Mutations in a minibinder against a GrpB-like predicted nucleotidyltransferase

The target is a GrpB-like predicted nucleotidyltransferase (UPF0157 family) from Actinomycetota.

Target sequence: MAGEVPAWAYAQPVLRPHDEQWMVQADRECAELTELLGPWLVEGVEHIGSTAVPGLAAKPVLDLMASVADPDEVVTALAGRLATEDWHYVPPETDRRPWRRFFVKPTASGVDRYAHLHLIPEGHPRWREQLAFRDALRSDAQLAREYARLKHRLADEHGNDREGYTAAKGEFVAKVLGQGS

Starting binder sequence: MFEEIVEIFEEMLDERSKSYPLFDDDDHLIAMHFFREALESYMENFPGLSGKEDLIEHAKRFLRRLLR

Structure prediction before any mutation:
Amino acid sequence: MAGEVPAWAYAQPVLRPHDEQWMVQADRECAELTELLGPWLVEGVEHIGSTAVPGLAAKPVLDLMASVADPDEVVTALAGRLATEDWHYVPPETDRRPWRRFFVKPTASGVDRYAHLHLIPEGHPRWREQLAFRDALRSDAQLAREYARLKHRLADEHGNDREGYTAAKGEFVAKVLGQGS
Amino acid sequence: MFEEIVEIFEEMLDERSKSYPLFDDDDHLIAMHFFREALESYMENFPGLSGKEDLIEHAKRFLRRLLR
């Protein structure tokens, strides 16, 4: 049926034990994006988020970020090319985050999301914050385990406490970044 | 009519997600964007479904299947 919503768009990803293939997949995707984005890149393409931390349970959706001078210029120049690689654009009218431009790549089967691409403008603090959080968890296995336990507890509670989840996660991130800054 | 159907989708998505706190803001905005896109395409391809109640009931059936 024309206009059918893709299954991956409303899929509910679940927490999985760390899969070593996530790092392999992200390395490949970052290399491909580096080639495609090359002239536009400032600091490169990085694998971030929980899938970038060995041993850390995560939703199996890769988070990749690219440092560019002007994300809008990159979208104008390359969104069509990214689409040929199955990257679907989420425009800022829906995303509502002025600090990024956002793309989603589905799994080959089309039933789940595979990866997110965040275009981050040069100089925005989000770039450094995401790397610092990743690197802190990579370098401190006890800290990574604390984060995993927090996520498992929140997943198991079955309540409508999304605000509590957001607050607890935000407090954890702020604690890590305050120690790492 | 378009926005009414989008609001129905958002309400049903939110209801499904109440017991699933790991469905975060990025998951939500992705679902909303691509639902809007699909609905726009559907309405462009089927202009004969202009009756408001018929389209709303069709959308509800579709959404129940989608969000099972």

Nothing here rests on binding measurements; every structure and effect is a prediction.

Step 1 makes K18F in the binder's first helix. Benchmarked against the starting design, the variant ranks far lower for predicted binding. K18 lies against target N160, whereas the variant has no reliable placement on the target. A rigid aromatic ring may suit this polar loop less well than a flexible, charged lysine. The starting design remains the running best.

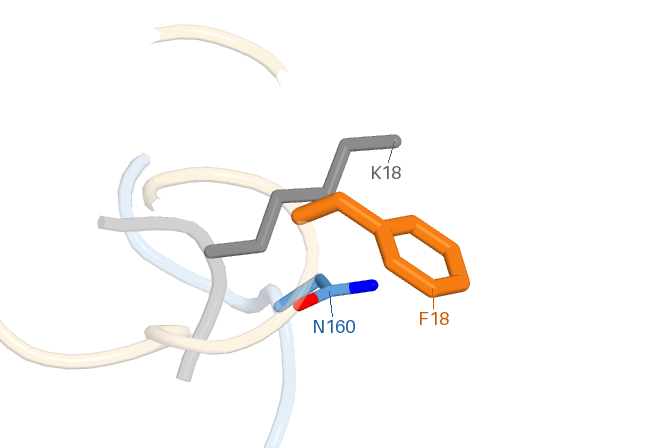
K18F near target N160, overlaid on the earlier pose, with the old side chain gray, the new one orange and the target blue. These views use one predicted model apiece and draw its polar contacts as dashes; the text follows the consensus of the predictions, so the two can differ.

With L22I/A38V/Y42F in step 2, predicted binding weakens sharply. The binder shifts position. In its loop, I22 keeps the backbone hydrogen bond to target K59 and leans on that residue, but loses leucine's contacts with target L15, A155 and Y165. In the second helix, V38 retains the contacts with target G3, E4 and V5, while F42 loses target M1. Reduced packing may explain the result, though no single mutation is isolated.

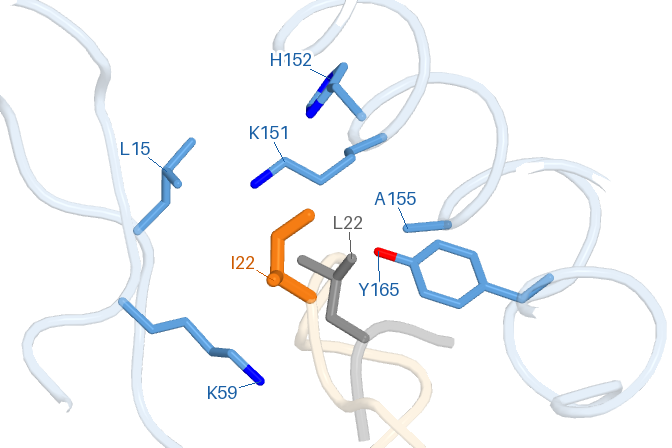
L22I with target L15, K59, A155 and Y165.

In step 3, the R16Q/I30Q/Y42D variant is expected to lose much of its affinity. Binder R16 hydrogen-bonds to the backbone of target Y10, Y42 touches target M1, and I30 sits among target A9, F102, V104, R113 and H116. The variant cannot be placed with confidence. A polar amide in the largely hydrophobic site around position 30 is one plausible cost.

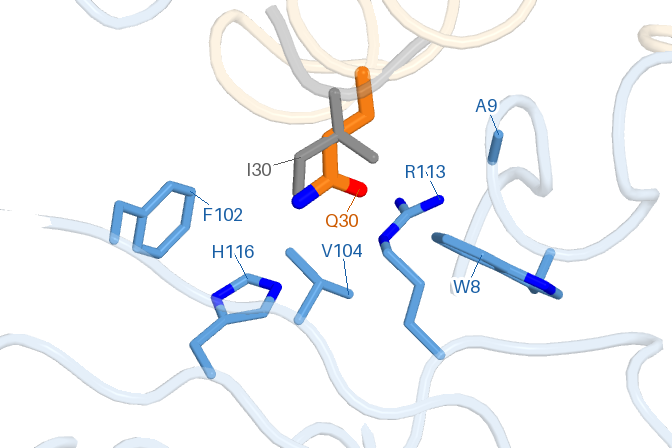
I30Q overlaid on the earlier pose, with target A9, F102, V104, R113 and H116.

Step 4 tests P21L/F23M/I30L. Against the running best, it ranks far lower for predicted binding. In the binder loop, P21 only grazes target Y165 and F23 rests on target Q12; the variant's binding mode is uncertain. Leucine keeps position 30 hydrophobic but branches differently, and removing proline may loosen the loop. Either could contribute.

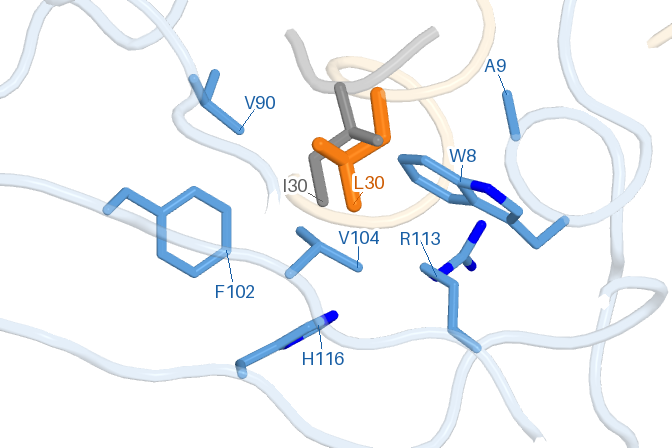
I30L with target A9, F102, V104, R113 and H116.

With E4R in step 5, predicted binding improves. Neither side chain at this first-helix position makes a lasting target contact. Elsewhere, binder F62 gains a contact with target A2 and binder A38 loses one with target G3. These small changes do not explain the gain, so the effect of the charge reversal may be indirect. The E4R variant becomes the running best.

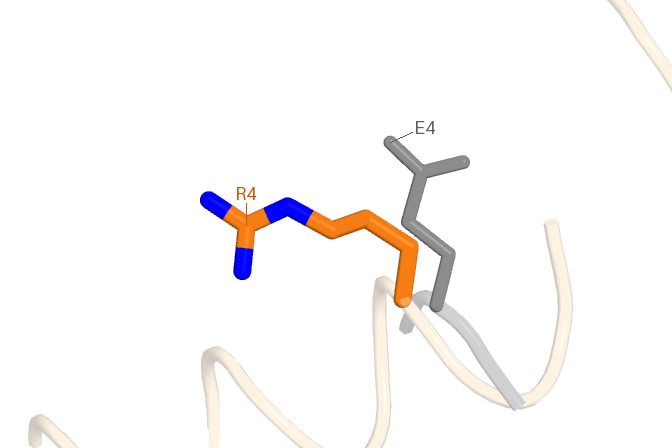
E4R, with no target residue close enough to be drawn.

In step 6, the H28R variant is predicted to lose affinity. H28, in the second helix, lies against target R162, while R28 finds no steady partner. The salt bridge from binder D14 to target R162 also disappears, as does the backbone hydrogen bond between binder A31 and target A9. New loop contacts with target P13, R162 and Y165 apparently do not compensate. In this pose, repulsion between the arginines may disturb the surrounding interface.

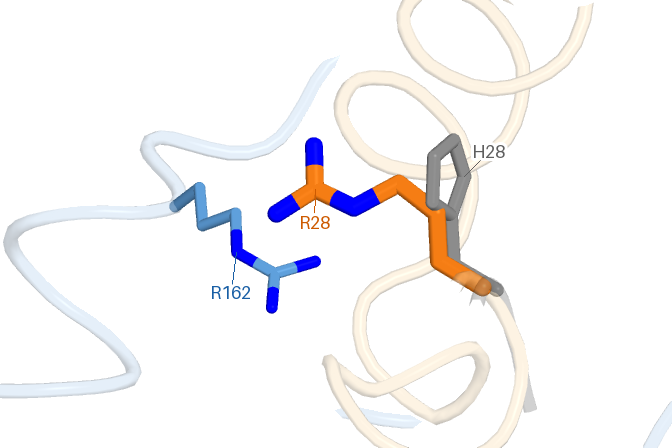
H28R with target R162.

Step 7 introduces S19N/D26E/H33N. Compared with the running best, the variant ranks much lower for predicted binding. Binder S19 has no stable contact, but D26 forms salt bridges with target R97 and R100, and H33 lies along target V90, P91 and T94, hydrogen-bonding to the threonine. No dependable complex emerges for the variant. Glutamate may reach too far for the arginines, and asparagine offers less packing surface than histidine.

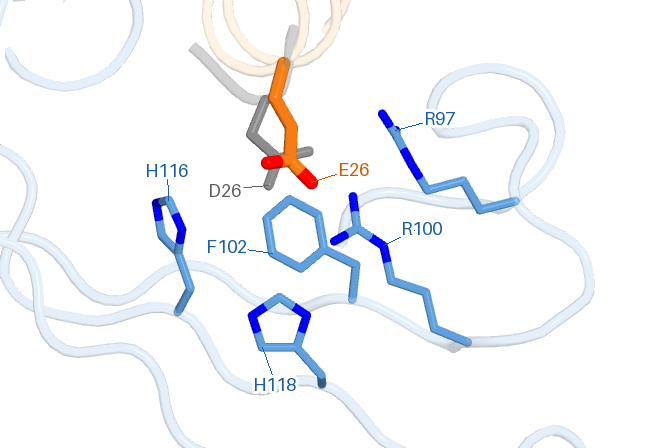
D26E overlaid on the earlier pose, with target R97, R100 and F102.

With L29H/F34Y/R68P in step 8, predicted binding improves greatly. Binder L29 touches only target D95 and F102. H29 keeps these contacts, adds target V90, P92 and T94, and hydrogen-bonds to T94 and the backbone of V90, P91 and D95. A ring that can both donate and accept hydrogen bonds appears well suited to this loop's exposed backbone. Y34 keeps target P6, W8 and A9, gains V5 and leaves H88 and V90. Position 68 has no steady contact before or after.

The pose also shifts, bringing binder E10, D14 and D25 into salt bridges with target R96, while binder R16 loses target Y10 and Q12. H29 shows the richest new contacts, but the gain belongs to the mutations together. This variant, which retains E4R, becomes the running best.

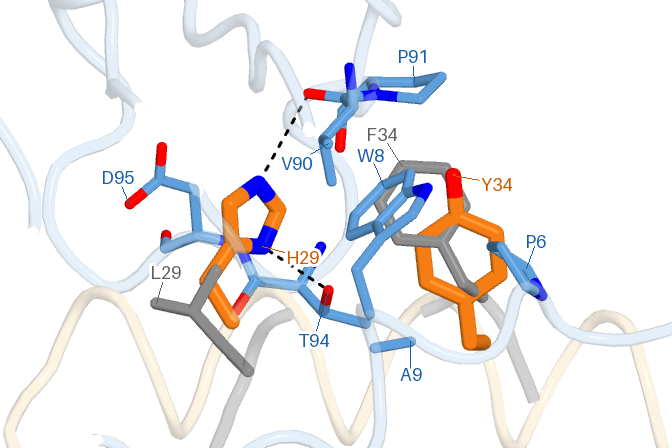
L29H and F34Y with target P6, W8, A9, V90, P91, T94 and D95.

In step 9, the Y34A/E37D/R65H variant is expected to lose substantial affinity. Binder Y34 covers target V5, P6, W8 and A9, R65 in the third helix lies against target Y10, and E37 has no regular partner. The variant lacks a trustworthy pose. Alanine removes the ring from a hydrophobic patch, a likely cost, although the shorter H65 may also matter.

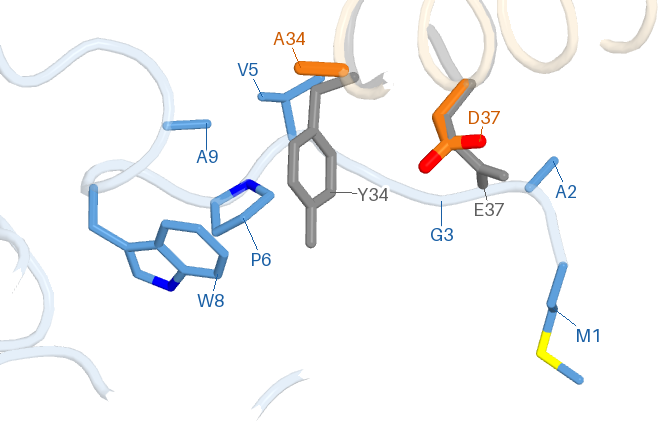
Y34A and E37D overlaid on the earlier pose, with target V5, P6, W8 and A9.

Step 10 makes E10R. Benchmarked against the running best, it ranks about equally for predicted binding. The salt bridge from this first-helix position to target R96 gives way to a close pairing of like charges. That bridge therefore seems dispensable, perhaps because binder D14 and D25 still engage R96. The mutation is not carried forward.

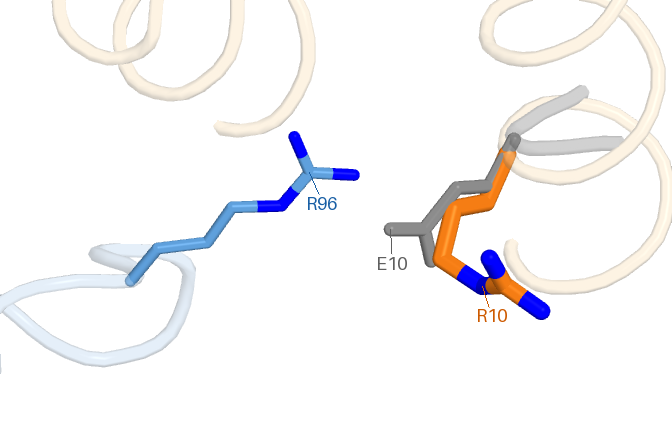
E10R with target R96.

With H28R/E44K/K60R in step 11, predicted binding holds roughly steady. Binder H28 now hydrogen-bonds to target R96; R28 keeps touching that residue but replaces the bond with a like-charge approach. Binder E10 loses its salt bridge, and positions 44 and 60 have no lasting contacts. The contrast with step 6 may reflect the shifted pose or the accompanying mutations. The running best is unchanged.

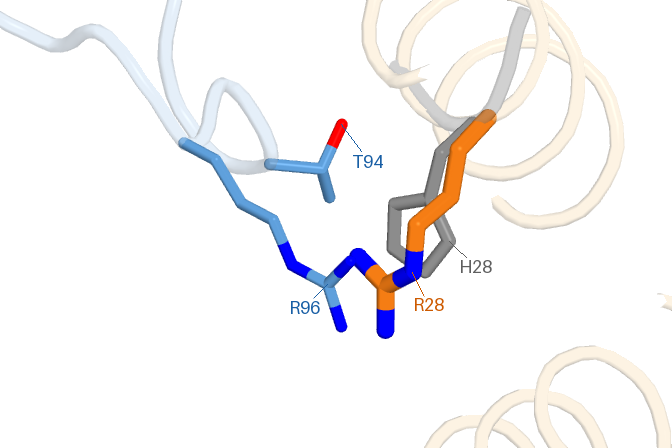
H28R with target T94 and R96.

In step 12, the E10F variant is predicted to lose much of its affinity. Binder E10 pairs with target R96, and the variant has no convincing placement. Losing that salt bridge is an insufficient explanation, since E10R also loses it. The position may instead need a flexible, polar side chain, though the contacts do not establish this.

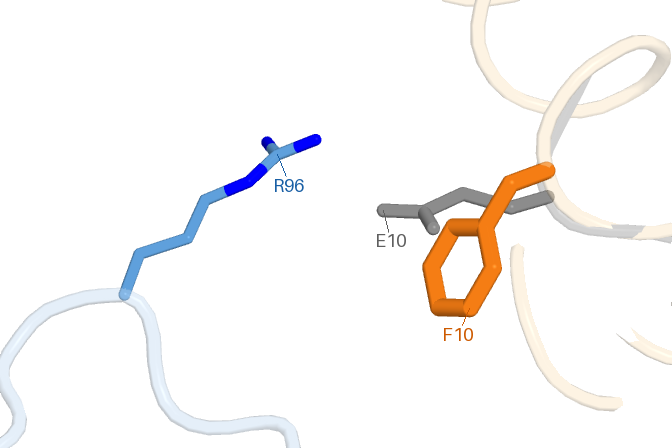
E10F overlaid on the earlier pose, with target R96.

Step 13 tests L22D/H29L/Y34F. Relative to the running best, it ranks far lower for predicted binding. L29 returns to touching only target D95 and F102, without histidine's hydrogen bonds, and F34 moves back toward target H88 and V90. The salt bridges from binder E10, D14 and D25 to target R96 vanish. D22 keeps the backbone bond to target K59 and adds a hydrogen bond to target Y165. The result supports the value of H29 and Y34 as a pair, but does not separate them from each other or from L22D.

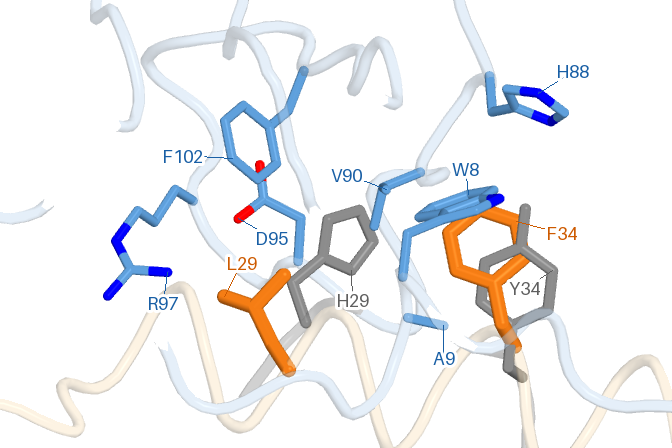
H29L and Y34F with target W8, A9, H88, V90, D95 and F102.

With D24Y/I30L/Y34M in step 14, predicted binding falls steeply. Binder D24 forms a salt bridge from the loop to target K59, while I30 and Y34 supply hydrophobic packing around target A9. The variant's position is unresolved. Tyrosine cannot replace the negative charge, and leucine and methionine may fit their sites less closely despite being hydrophobic.

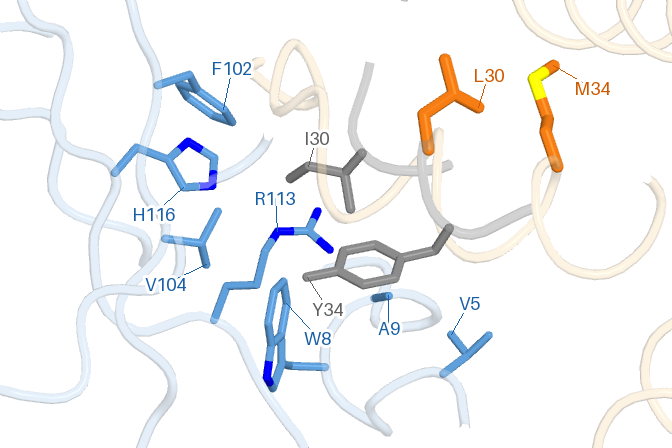
I30L and Y34M overlaid on the earlier pose, with target V5, W8, A9, F102 and V104.

In step 15, the K18V/D24P/E44V variant is expected to bind far more weakly. Binder K18 only brushes target G159 and N160, and E44 makes no steady contact, leaving the bridge from D24 to target K59 as the main interaction at stake. No reliable pose is found. Proline removes that charge and constrains the loop, while valine is generally unfavorable in helices.

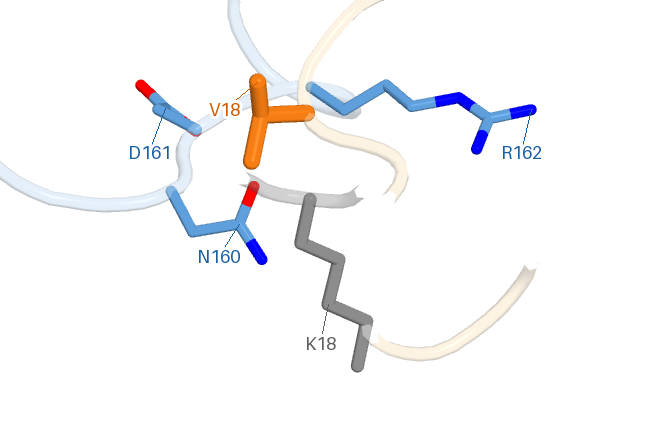
K18V overlaid on the earlier pose, with target N160, D161 and R162.

Step 16 introduces D25P/H28N/Y34T. Set against the running best, it ranks much lower for predicted binding. Binder D25 and H28 hold target R96 through a salt bridge and a hydrogen bond, and Y34 lies on the patch around target W8. The variant cannot be positioned reliably. Losing the acid and both rings probably weakens these separate sites at once.

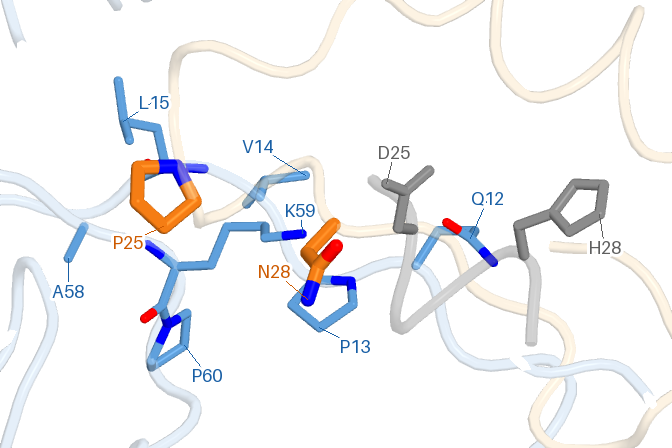
D25P and H28N overlaid on the earlier pose, with target Q12, P13, L15 and K59.

With I30V in step 17, predicted binding weakens drastically. Binder I30 fits against target A9, F102, V104 and R113, and the variant has no well-defined binding mode. Valine keeps the branching and hydrophobicity but is one carbon shorter. This isolated change suggests a site that needs close filling, consistent with the losses in the variants carrying I30Q or I30L.

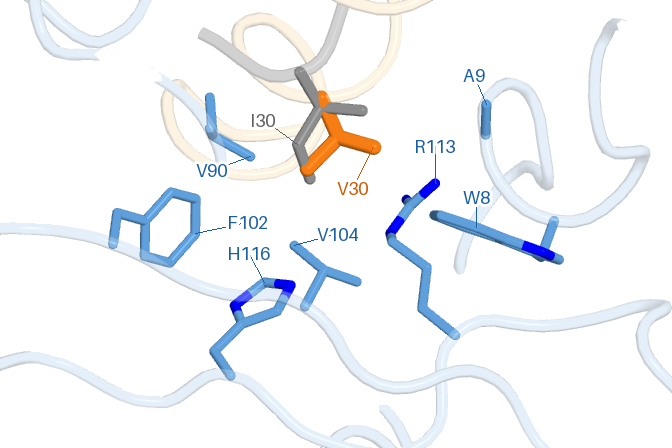
I30V with target A9, F102, V104 and R113.

In step 18, the D25S/S41N/E44H variant is predicted to lose considerable affinity. Binder D25 pairs with target R96, S41 skims target A2 and G3, and E44 has no consistent partner. The variant's placement is again doubtful. Removing the D25 charge is a plausible cause, as in step 16, but neither step tests it alone.

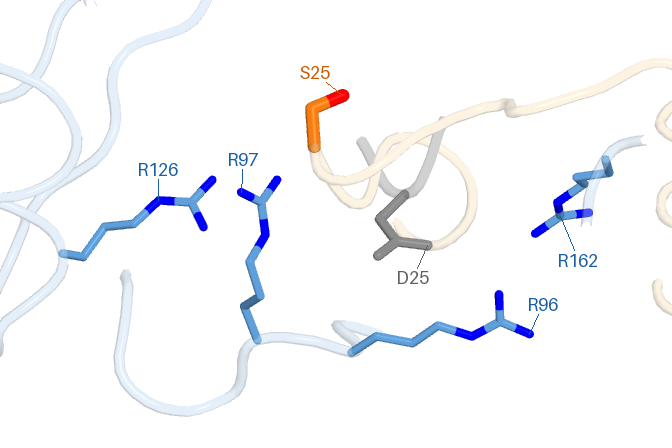
D25S overlaid on the earlier pose, with target R96, R97, R126 and R162.

The overall best is the step 8 design, which carries E4R/L29H/F34Y/R68P. It ranks far above the start for predicted binding, and its interface is modelled with confidence.

Final binder sequence: MFERIVEIFEEMLDERSKSYPLFDDDDHHIAMHYFREALESYMENFPGLSGKEDLIEHAKRFLRRLLP

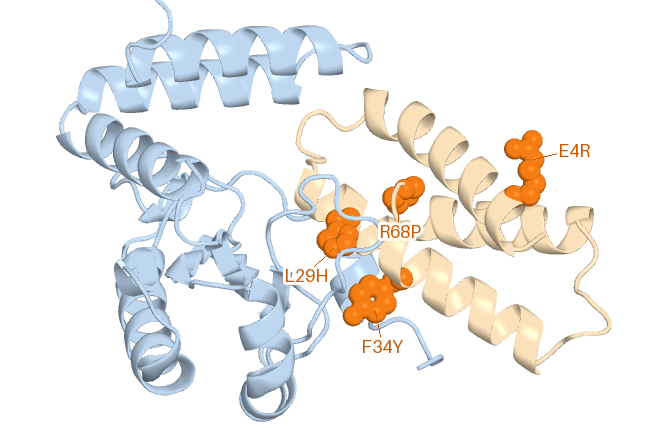
The final complex, with the target pale blue, the binder pale orange and side chains that differ from the start as orange spheres.

The predictions favor an interface built on the binder's second helix and the loop before it. Position 30 favors isoleucine against target A9, F102 and V104, where even valine is costly. Histidine at 29, hydrogen-bonding to the target loop from V90 to D95, is favored together with tyrosine at 34, covering target V5, P6, W8 and A9. Binder H33 adds packing against target V90 and P91, and L22 provides a backbone bond to target K59 and a contact with target A155.

Around this core, the predictions favor acids facing the target's basic residues: binder D24 and D27 toward K59, D27 also toward R113, D26 toward R97 and R100, and D14 and D25 toward R96. Support for these comes from contacts and combined mutations rather than isolated tests. Binder position 10 tolerates either charge, and arginine at 4 is favored for reasons the contacts leave open. The predictions argue against phenylalanine at 10, or at 18 in the starting design, and against reshaping position 30. Less directly, they disfavor shrinking position 34 or removing the acids at 24 and 25.